Mutating an antibody against a DUF7336 protein

The target is a DUF7336 domain-containing protein from Acidobacteriota: MDIVYLLWYVSERENEEDTELLIGVYLSEANARDAISRLNVQPGFVDYPEGFEIHPYKIGQDHWTEGFVRIAEDQVP

The starting antibody Fv, numbered sequentially along each chain, is: VH: QVQLVQSGAEVKKPGSSVKVSCKVSGGTFGNYYINWVRQAPGQGLEWMGRIWPSADDTNYAQKFQGRVTITADESTSTAYMELSSLRSEDTAVYYCARPHHRRLIDIWGQGTMVTVSS VL: DIQMTQSPSSLSASVGDRVTITCQASQDIGNAVNWYQHKPGKAPNLLISDRKKLHTGVPSRFSGSGSGTHFTFTISSLQPEDIATYYCQHVDYSNRATFGQGTKLEIK

Predicted structure:
Amino acid sequence: MDIVYLLWYVSERENEEDTELLIGVYLSEANARDAISRLNVQPGFVDYPEGFEIHPYKIGQDHWTEGFVRIAEDQVP
Amino acid sequence: QVQLVQSGAEVKKPGSSVKVSCKVSGGTFGNYYINWVRQAPGQGLEWMGRIWPSADDTNYAQKFQGRVTITADESTSTAYMELSSLRSEDTAVYYCARPHHRRLIDIWGQGTMVTVSS
Amino acid sequence: DIQMTQSPSSLSASVGDRVTITCQASQDIGNAVNWYQHKPGKAPNLLISDRKKLHTGVPSRFSGSGSGTHFTFTISSLQPEDIATYYCQHVDYSNRATFGQGTKLEIK
Repeated sequence: MDIVYLLWYVSERENEEDTELLIGVYLSEANARDAISRLNVQPGFVDYPEGFEIHPYKIGQDHWTEGFVRIAEDQVP
Repeated sequence: QVQLVQSGAEVKKPGSSVKVSCKVSGGTFGNYYINWVRQAPGQGLEWMGRIWPSADDTNYAQKFQGRVTITADESTSTAYMELSSLRSEDTAVYYCARPHHRRLIDIWGQGTMVTVSS
Repeated sequence: DIQMTQSPSSLSASVGDRVTITCQASQDIGNAVNWYQHKPGKAPNLLISDRKKLHTGVPSRFSGSGSGTHFTFTISSLQPEDIATYYCQHVDYSNRATFGQGTKLEIK
């Protein structure tokens, strides 16, 4: 199975909405790291370069394999 | 509320292997890094390696390369760490750990004591 | 692999003292340093992430600073419950981690 590398930018900061951006899809971890180097100096990213994450994904695999249930805010314990 | 529950303590002889399990409950399994960290008596924390279960993507610390094998079984939401050619220096508490969210290693198993003695 | 070197290896201080622990990375890691507290019989506990971000529920007497290759962890007023070993740690973009060797903190 072929593996690709998804580069995400994720920021969970107090008092701010979460940031979750799919930056790109790369053939290798090295290519994803090269992309980080290009973006590290750009506005926003320069302030929080720690938000980058590289995740390996199999091509042709379902990564969400079940249905879902919507949970209303007032039903959360 | 994600929890990591590890297998019980083990006593092993030098030269044998040990396989510690780490079951993840209360959350999804396949798309988070699962890390293995140990602490020998009187020593600091040592990162051993990690796996991304859905892609079977592993990475090991140089010290353990060739002796450690990390695997995962998505059907049981369980990661495994196997350490071979055990020595007395491998006596330690072994932890699995993963991020609560996608970034930081902040959810830890309870630890598994592995004792290697003749 | 990136090396994380902590100083000192142990220290003793009185309740109320300001305590400082340093950590040096073998190469520039920006702000990508985390600090853990580890007490005997318990799993490690994350205190500070990304140099200075206080983890949820951690008292404000804990803080971190630095950048690049040199980082500092501070307890502004030492409390009796702070007896532990403290670790700096780096985690790279693909979750490859390295811990410092630890600093054992004792109270006089």

All structures and binding effects here are computer predictions, not measurements.

Q: What happens when heavy-chain His101 changes to Asn?

A: Predicted affinity stays about level. In CDR-H3, His only grazes target Glu12 and Asp18. Asn hydrogen-bonds to Glu12 without evident benefit, so the parent sequence, meaning the best design so far, is unchanged.

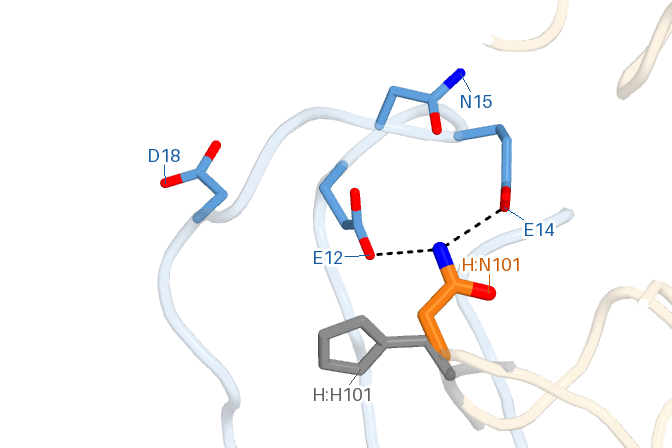
Heavy-chain His101 (gray) to Asn (orange), with target Glu12, Glu14, Asn15 and Asp18 in blue. These views use one predicted model apiece and draw its polar contacts as dashes; the text follows the consensus of the predictions, so the two can differ.

Q: How does light-chain Thr56 to Gly fare?

A: The predicted effect is neutral. Neither residue at this CDR-L2 position keeps contact with the target, and Thr stays.

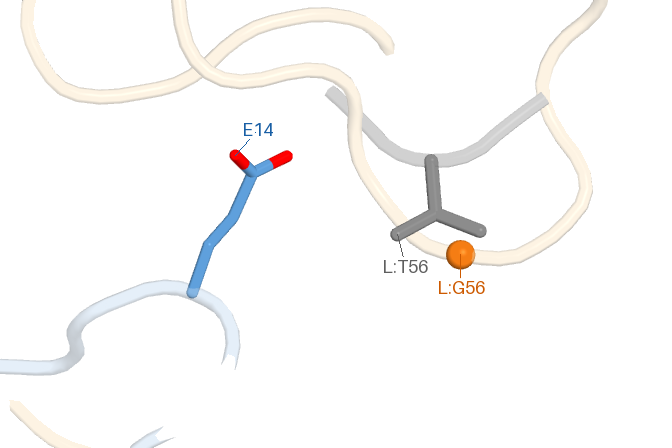
Light-chain Thr56 to Gly, with target Glu14.

Q: What does heavy-chain Ser54 to Asp do?

A: The modelled interaction holds steady. This CDR-H2 Ser brushes target Lys58, Gln61 and His63, while Asp hydrogen-bonds to Gln61 through its own backbone. Elsewhere, light-chain Lys53 gains a salt bridge to target Glu12, but heavy-chain Trp52 and Asp57 lose contacts with target Tyr57 and Tyr5. The changes may cancel, and Ser stays.

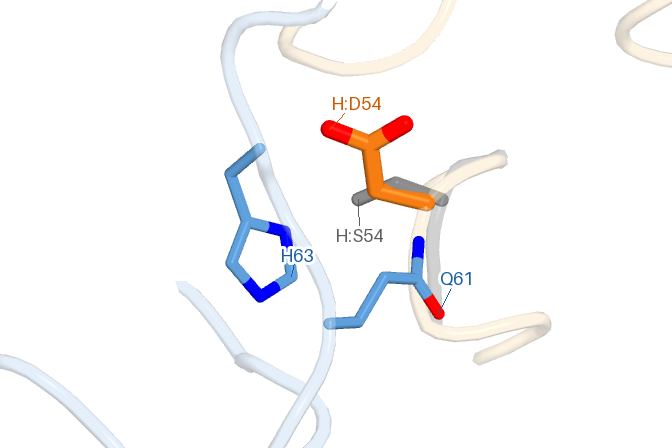
Heavy-chain Ser54 to Asp, with target Gln61 and His63.

Q: What follows from heavy-chain Arg102 to Leu?

A: Predicted affinity decreases. Arg, in CDR-H3, forms a salt bridge with target Glu20 and lies against His55, whereas Leu rests on target Val10. A purely nonpolar side chain probably suits this partly acidic patch less well, and the mutation is dropped.

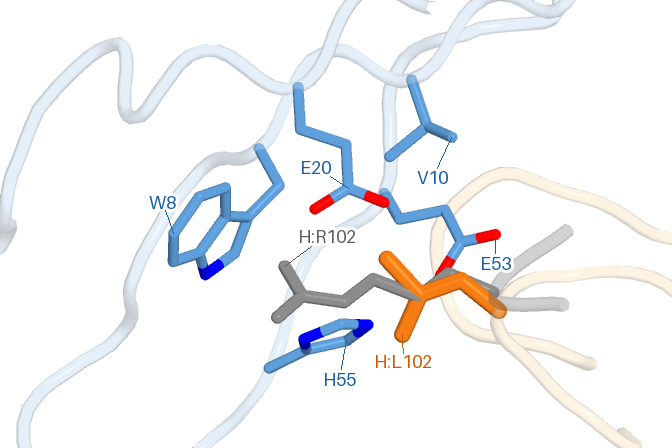
Heavy-chain Arg102 to Leu, with target Val10, Glu20 and His55.

Q: How does light-chain Ser94 to Gln compare with the parent sequence?

A: It comes out behind in the prediction. The CDR-L3 Ser hydrogen-bonds to Glu29 and Arg33 on a target helix. Gln merely leans on Glu29, and the salt bridge from light-chain Asp92 to target Arg33 disappears. The short hydroxyl side chain seems to fit better and is retained.

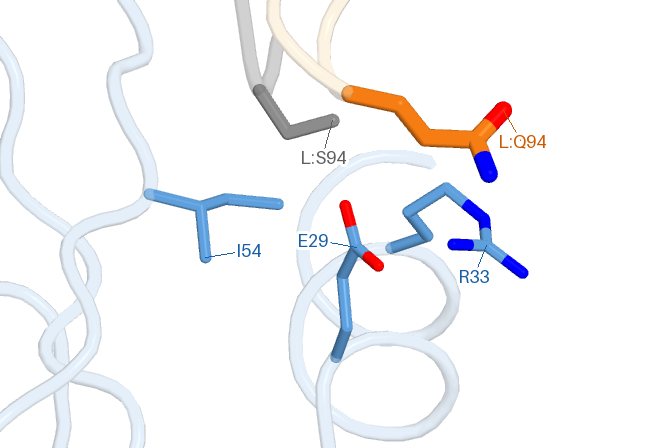
Light-chain Ser94 to Gln, with target Glu29 and Arg33.

Q: What about heavy-chain Ser54 to Leu?

A: This is a predicted loss. Leu settles against target His63, which Ser only skims, and heavy-chain Asp57 loses its hydrogen bond to target Tyr5. That bond also breaks with the tolerated Asp, so a bulky hydrophobic group beside a polar target loop is the likelier problem. Ser remains.

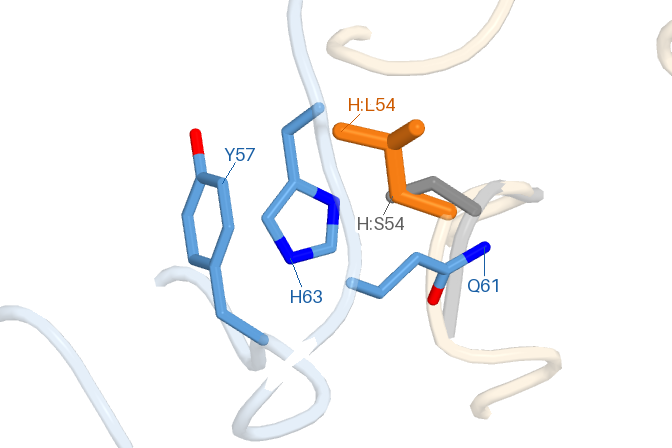
Heavy-chain Ser54 to Leu, with target Tyr57, Gln61 and His63.

Q: What if one trial combines heavy-chain Tyr33 to Met with light-chain Tyr93 to Asn?

A: The modelled interaction gets weaker. Both tyrosines hydrogen-bond to the backbone of target Ile54, in a strand; light-chain Tyr93 does so through its own backbone while nestling against target Ile36, Phe52 and Ile54. Met makes no lasting contact, Asn bonds to the backbone of target Phe52, and the antibody shifts, bringing heavy-chain Asp57 near the like-charged target Glu29. Either mutation could be responsible, and neither is kept.

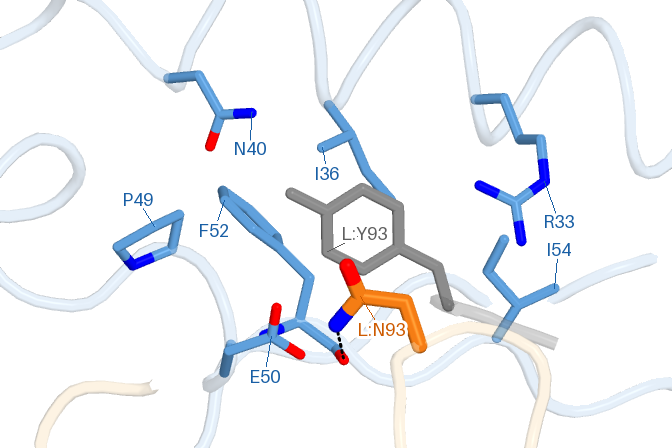
Light-chain Tyr93 to Asn, with target Ile36, Phe52 and Ile54.

Q: How do heavy-chain Tyr33 to Ser and light-chain Asp92 to Tyr fare together?

A: The predicted effect is negative, and both are dropped. The original residues supply a hydrogen bond to target Ile54 and a salt bridge to target Arg33. The mutant cannot be placed reliably on the target, so loss of these links is only a possible cause.

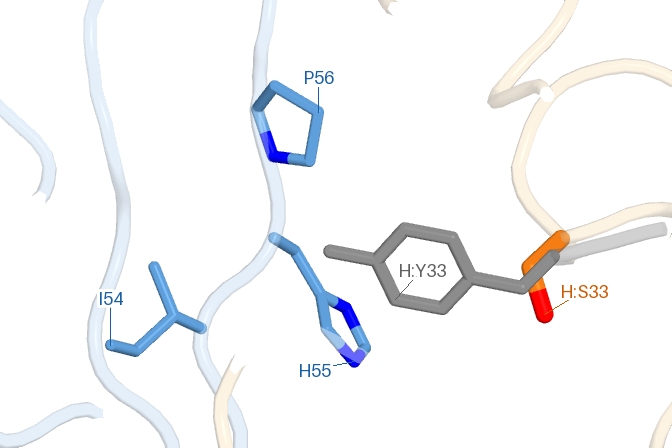
Heavy-chain Tyr33 to Ser, with target Ile54, His55 and Pro56.

Q: What comes of heavy-chain His101 to Lys plus heavy-chain Arg102 to Tyr?

A: Predicted affinity increases, and both enter the parent sequence. Lys forms a salt bridge with target Asp18, which His hardly reaches. Tyr gives up the salt bridge to target Glu20 but lies against Val10 and Glu20. The pair may work by keeping a charge attraction while adding an aromatic surface, though their contributions cannot be separated. Heavy-chain Asp57 again loses its bond to target Tyr5, which therefore looks dispensable.

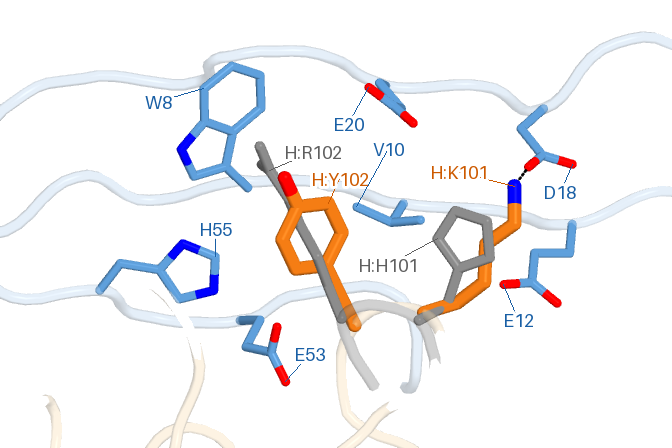
Heavy-chain His101 to Lys and Arg102 to Tyr, with target Val10, Asp18 and Glu20.

Q: What happens with heavy-chain Trp52 to Tyr and heavy-chain Tyr102 to Leu?

A: The pair comes out behind in the prediction and is set aside. In CDR-H2, Tyr still covers target His55, Pro56 and Tyr57, but hydrogen-bonds to His55 where Trp bonds to the Pro56 backbone. Leu touches target Trp8, Val10 and His55 but leaves Glu20. Light-chain Asp92 also loses its salt bridge, so several causes are plausible.

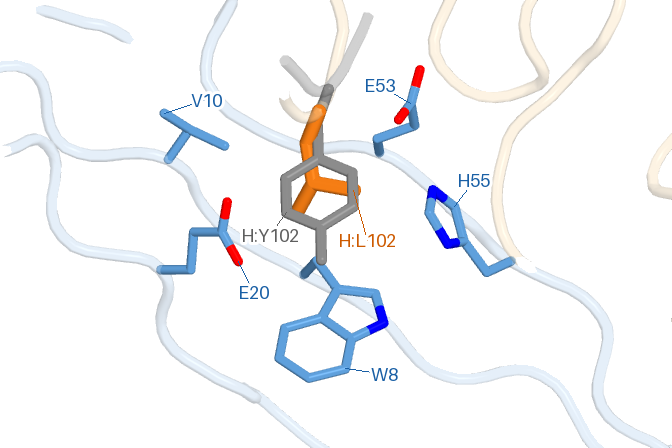
Heavy-chain Tyr102 to Leu, with target Trp8, Val10, Glu20 and His55.

Q: What is the effect of heavy-chain Arg103 to Ser with light-chain Ser94 to Asp?

A: There is a large predicted loss, and neither is kept. Arg, in CDR-H3, hydrogen-bonds to target Tyr48 and the Glu50 backbone, and stretches along Glu50 and Glu53. The mutant has no trustworthy modelled position, but Ser probably lacks that reach, and Asp would put negative charge beside target Glu29.

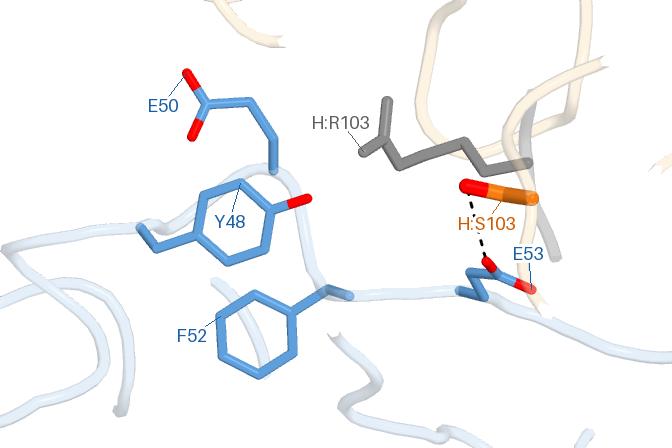
Heavy-chain Arg103 to Ser, with target Tyr48, Glu50 and Glu53.

Q: How does heavy-chain Trp52 to Phe turn out?

A: Predicted affinity decreases, so Trp stays. Phe still meets target His55 and Pro56 but misses Tyr57, and it has no ring NH to offer the Pro56 backbone. Hydrogen bonds from heavy-chain Asn31 and Glu74 to target His63 and Gln61 also vanish. The indole's size and hydrogen-bond donor both appear useful.

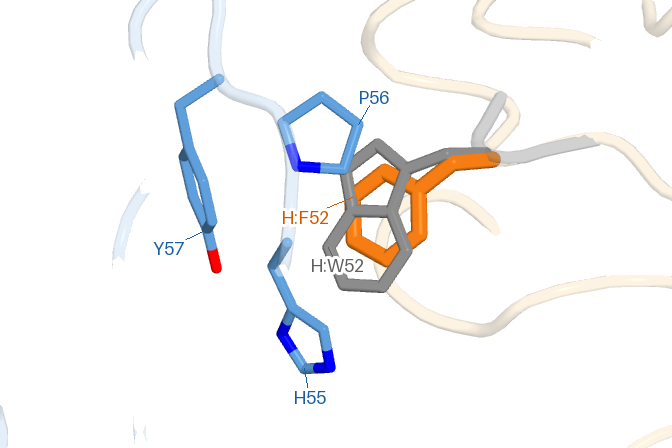
Heavy-chain Trp52 to Phe, with target His55, Pro56 and Tyr57.

Q: What does light-chain Ala32 to Ser do?

A: It comes out even in the prediction, and Ala stays. This CDR-L1 position loses its backbone hydrogen bond to target Glu50, perhaps offset by a new salt bridge from heavy-chain Lys101 to target Glu20.

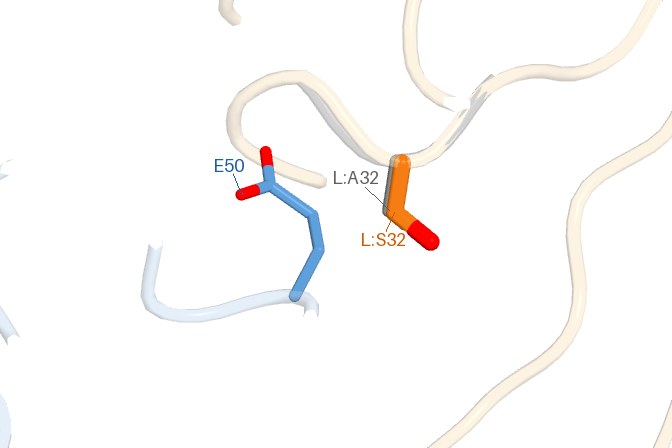
Light-chain Ala32 to Ser, with target Glu50.

Q: What about a trial of heavy-chain Trp52 to Leu with heavy-chain Tyr102 to His?

A: The modelled interaction gets much weaker, and both are discarded. No dependable arrangement of the complex emerges. Replacing both large aromatics may loosen the hold on target His55 to Tyr57 and on target Val10 and Glu20 at once.

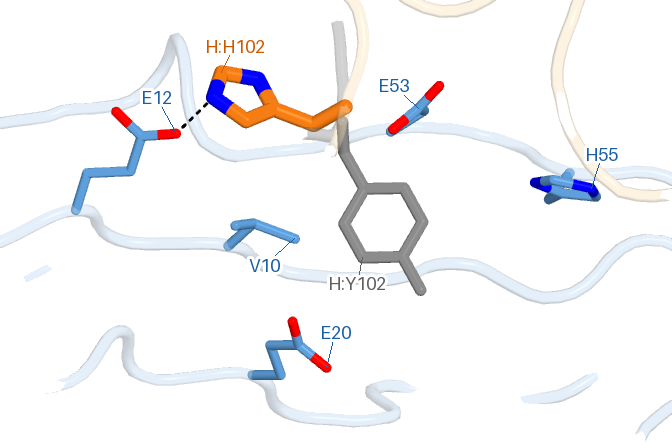
Heavy-chain Tyr102 to His, with target Val10, Glu12 and Glu20.

Q: What follows from heavy-chain Ile34 to Leu?

A: The predicted effect is positive, and Leu joins the parent sequence. Neither residue at this CDR-H1 position holds a contact with the target, so the contacts do not explain the result.

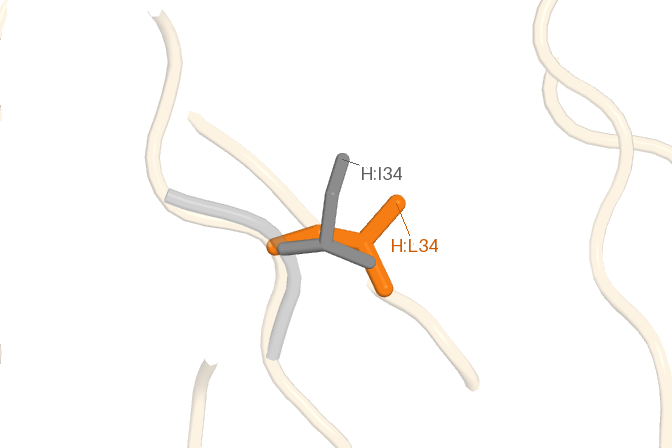
Heavy-chain Ile34 to Leu, with no target residue near enough to draw.

Q: How does light-chain Asp92 to Tyr fare by itself?

A: Predicted affinity decreases sharply, so Asp stays. Tyr lies against target Arg33 but cannot replace the salt bridge, and light-chain Asn31 and Asp50 lose contacts with target Glu50. Charge pairing at this CDR-L3 position seems to help seat the light chain.

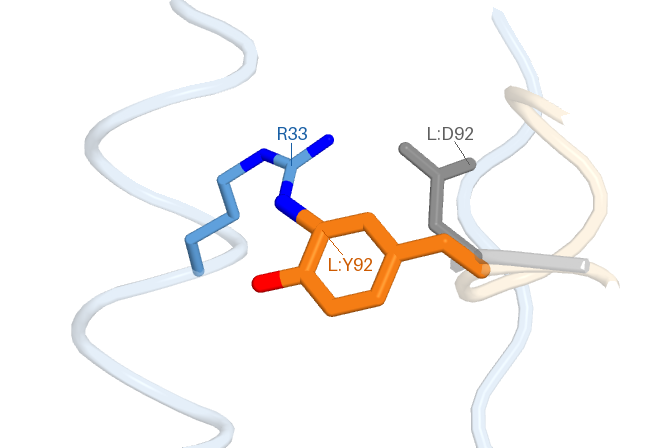
Light-chain Asp92 to Tyr, with target Arg33.

Q: What happens when heavy-chain Leu104 changes to Pro?

A: Predicted affinity is essentially unchanged, and Leu stays. Neither residue engages the target steadily from this CDR-H3 position. New contacts elsewhere, including a hydrogen bond from heavy-chain Arg103 to the backbone of target Phe52, bring no clear advantage.

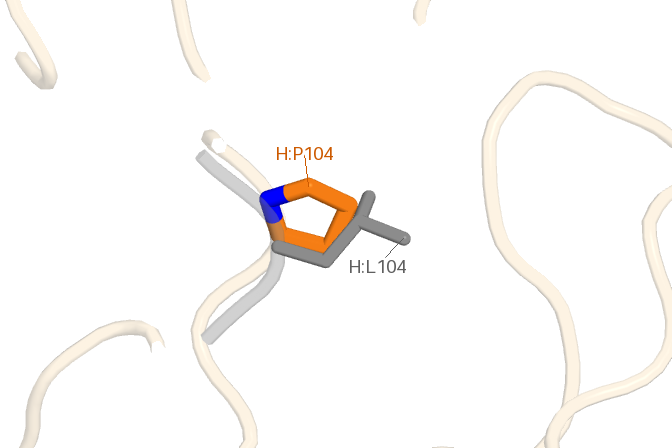
Heavy-chain Leu104 to Pro, with no target residue near enough to draw.

Q: What comes of heavy-chain Asn31 to Asp?

A: It comes out ahead in the prediction and is kept. In CDR-H1, Asn rests on target Tyr57, whereas Asp sits against target His63 and hydrogen-bonds to it. A carboxylate may be a better partner than an amide for that imidazole ring.

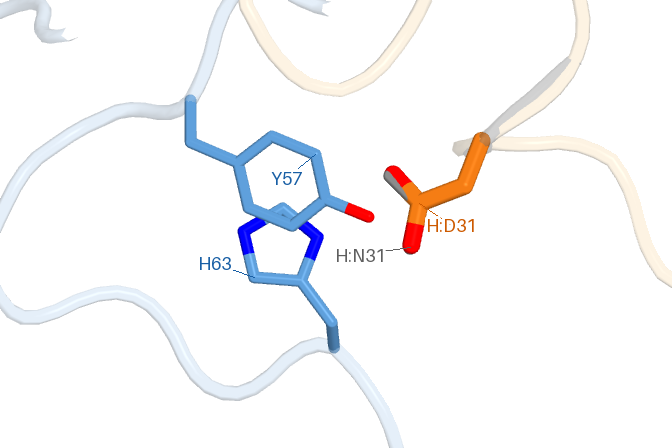
Heavy-chain Asn31 to Asp, with target Tyr57 and His63.

The best design carries the heavy-chain mutations Asn31 to Asp, Ile34 to Leu, His101 to Lys and Arg102 to Tyr. It comes out far ahead of the start in the prediction, with moderate confidence in its modelled interface. Its sequence is: VH: QVQLVQSGAEVKKPGSSVKVSCKVSGGTFGDYYLNWVRQAPGQGLEWMGRIWPSADDTNYAQKFQGRVTITADESTSTAYMELSSLRSEDTAVYYCARPHKYRLIDIWGQGTMVTVSS VL: DIQMTQSPSSLSASVGDRVTITCQASQDIGNAVNWYQHKPGKAPNLLISDRKKLHTGVPSRFSGSGSGTHFTFTISSLQPEDIATYYCQHVDYSNRATFGQGTKLEIK

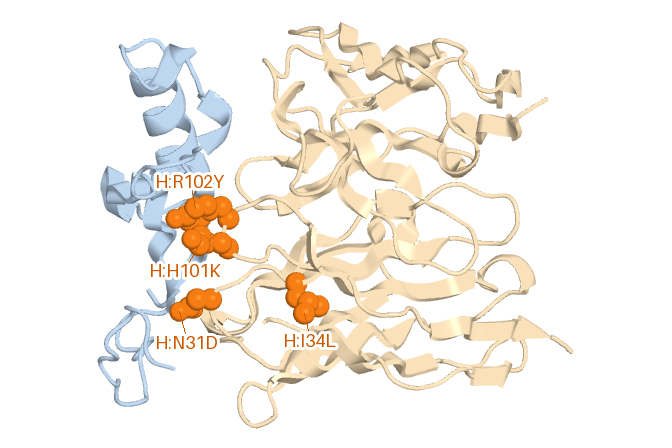
The final complex, with the target pale blue, the antibody pale orange and the mutated side chains as orange spheres.

Against this target, the predictions favor aromatic side chains along the strand from Phe52 to Tyr57. Heavy-chain Trp52 has the clearest support, while heavy-chain Tyr33 and light-chain Tyr93 are backed only by their contacts and by paired mutations. Beside target Glu29 and Arg33, the preference is for acidic Asp92 and small, polar Ser94 in the light chain.

For the target's acidic surface, the predictions favor heavy-chain Lys101 and Tyr102 together near Asp18 and Glu20, and probably the long, basic heavy-chain Arg103 near Glu50 and Glu53. They also favor heavy-chain Asp31 facing target His63 and, for unexplained reasons, heavy-chain Leu34. They argue against Leu at heavy-chain position 54 or 102, a smaller side chain at heavy-chain position 52, and trading the light chain's polar links to target Arg33 for bulk.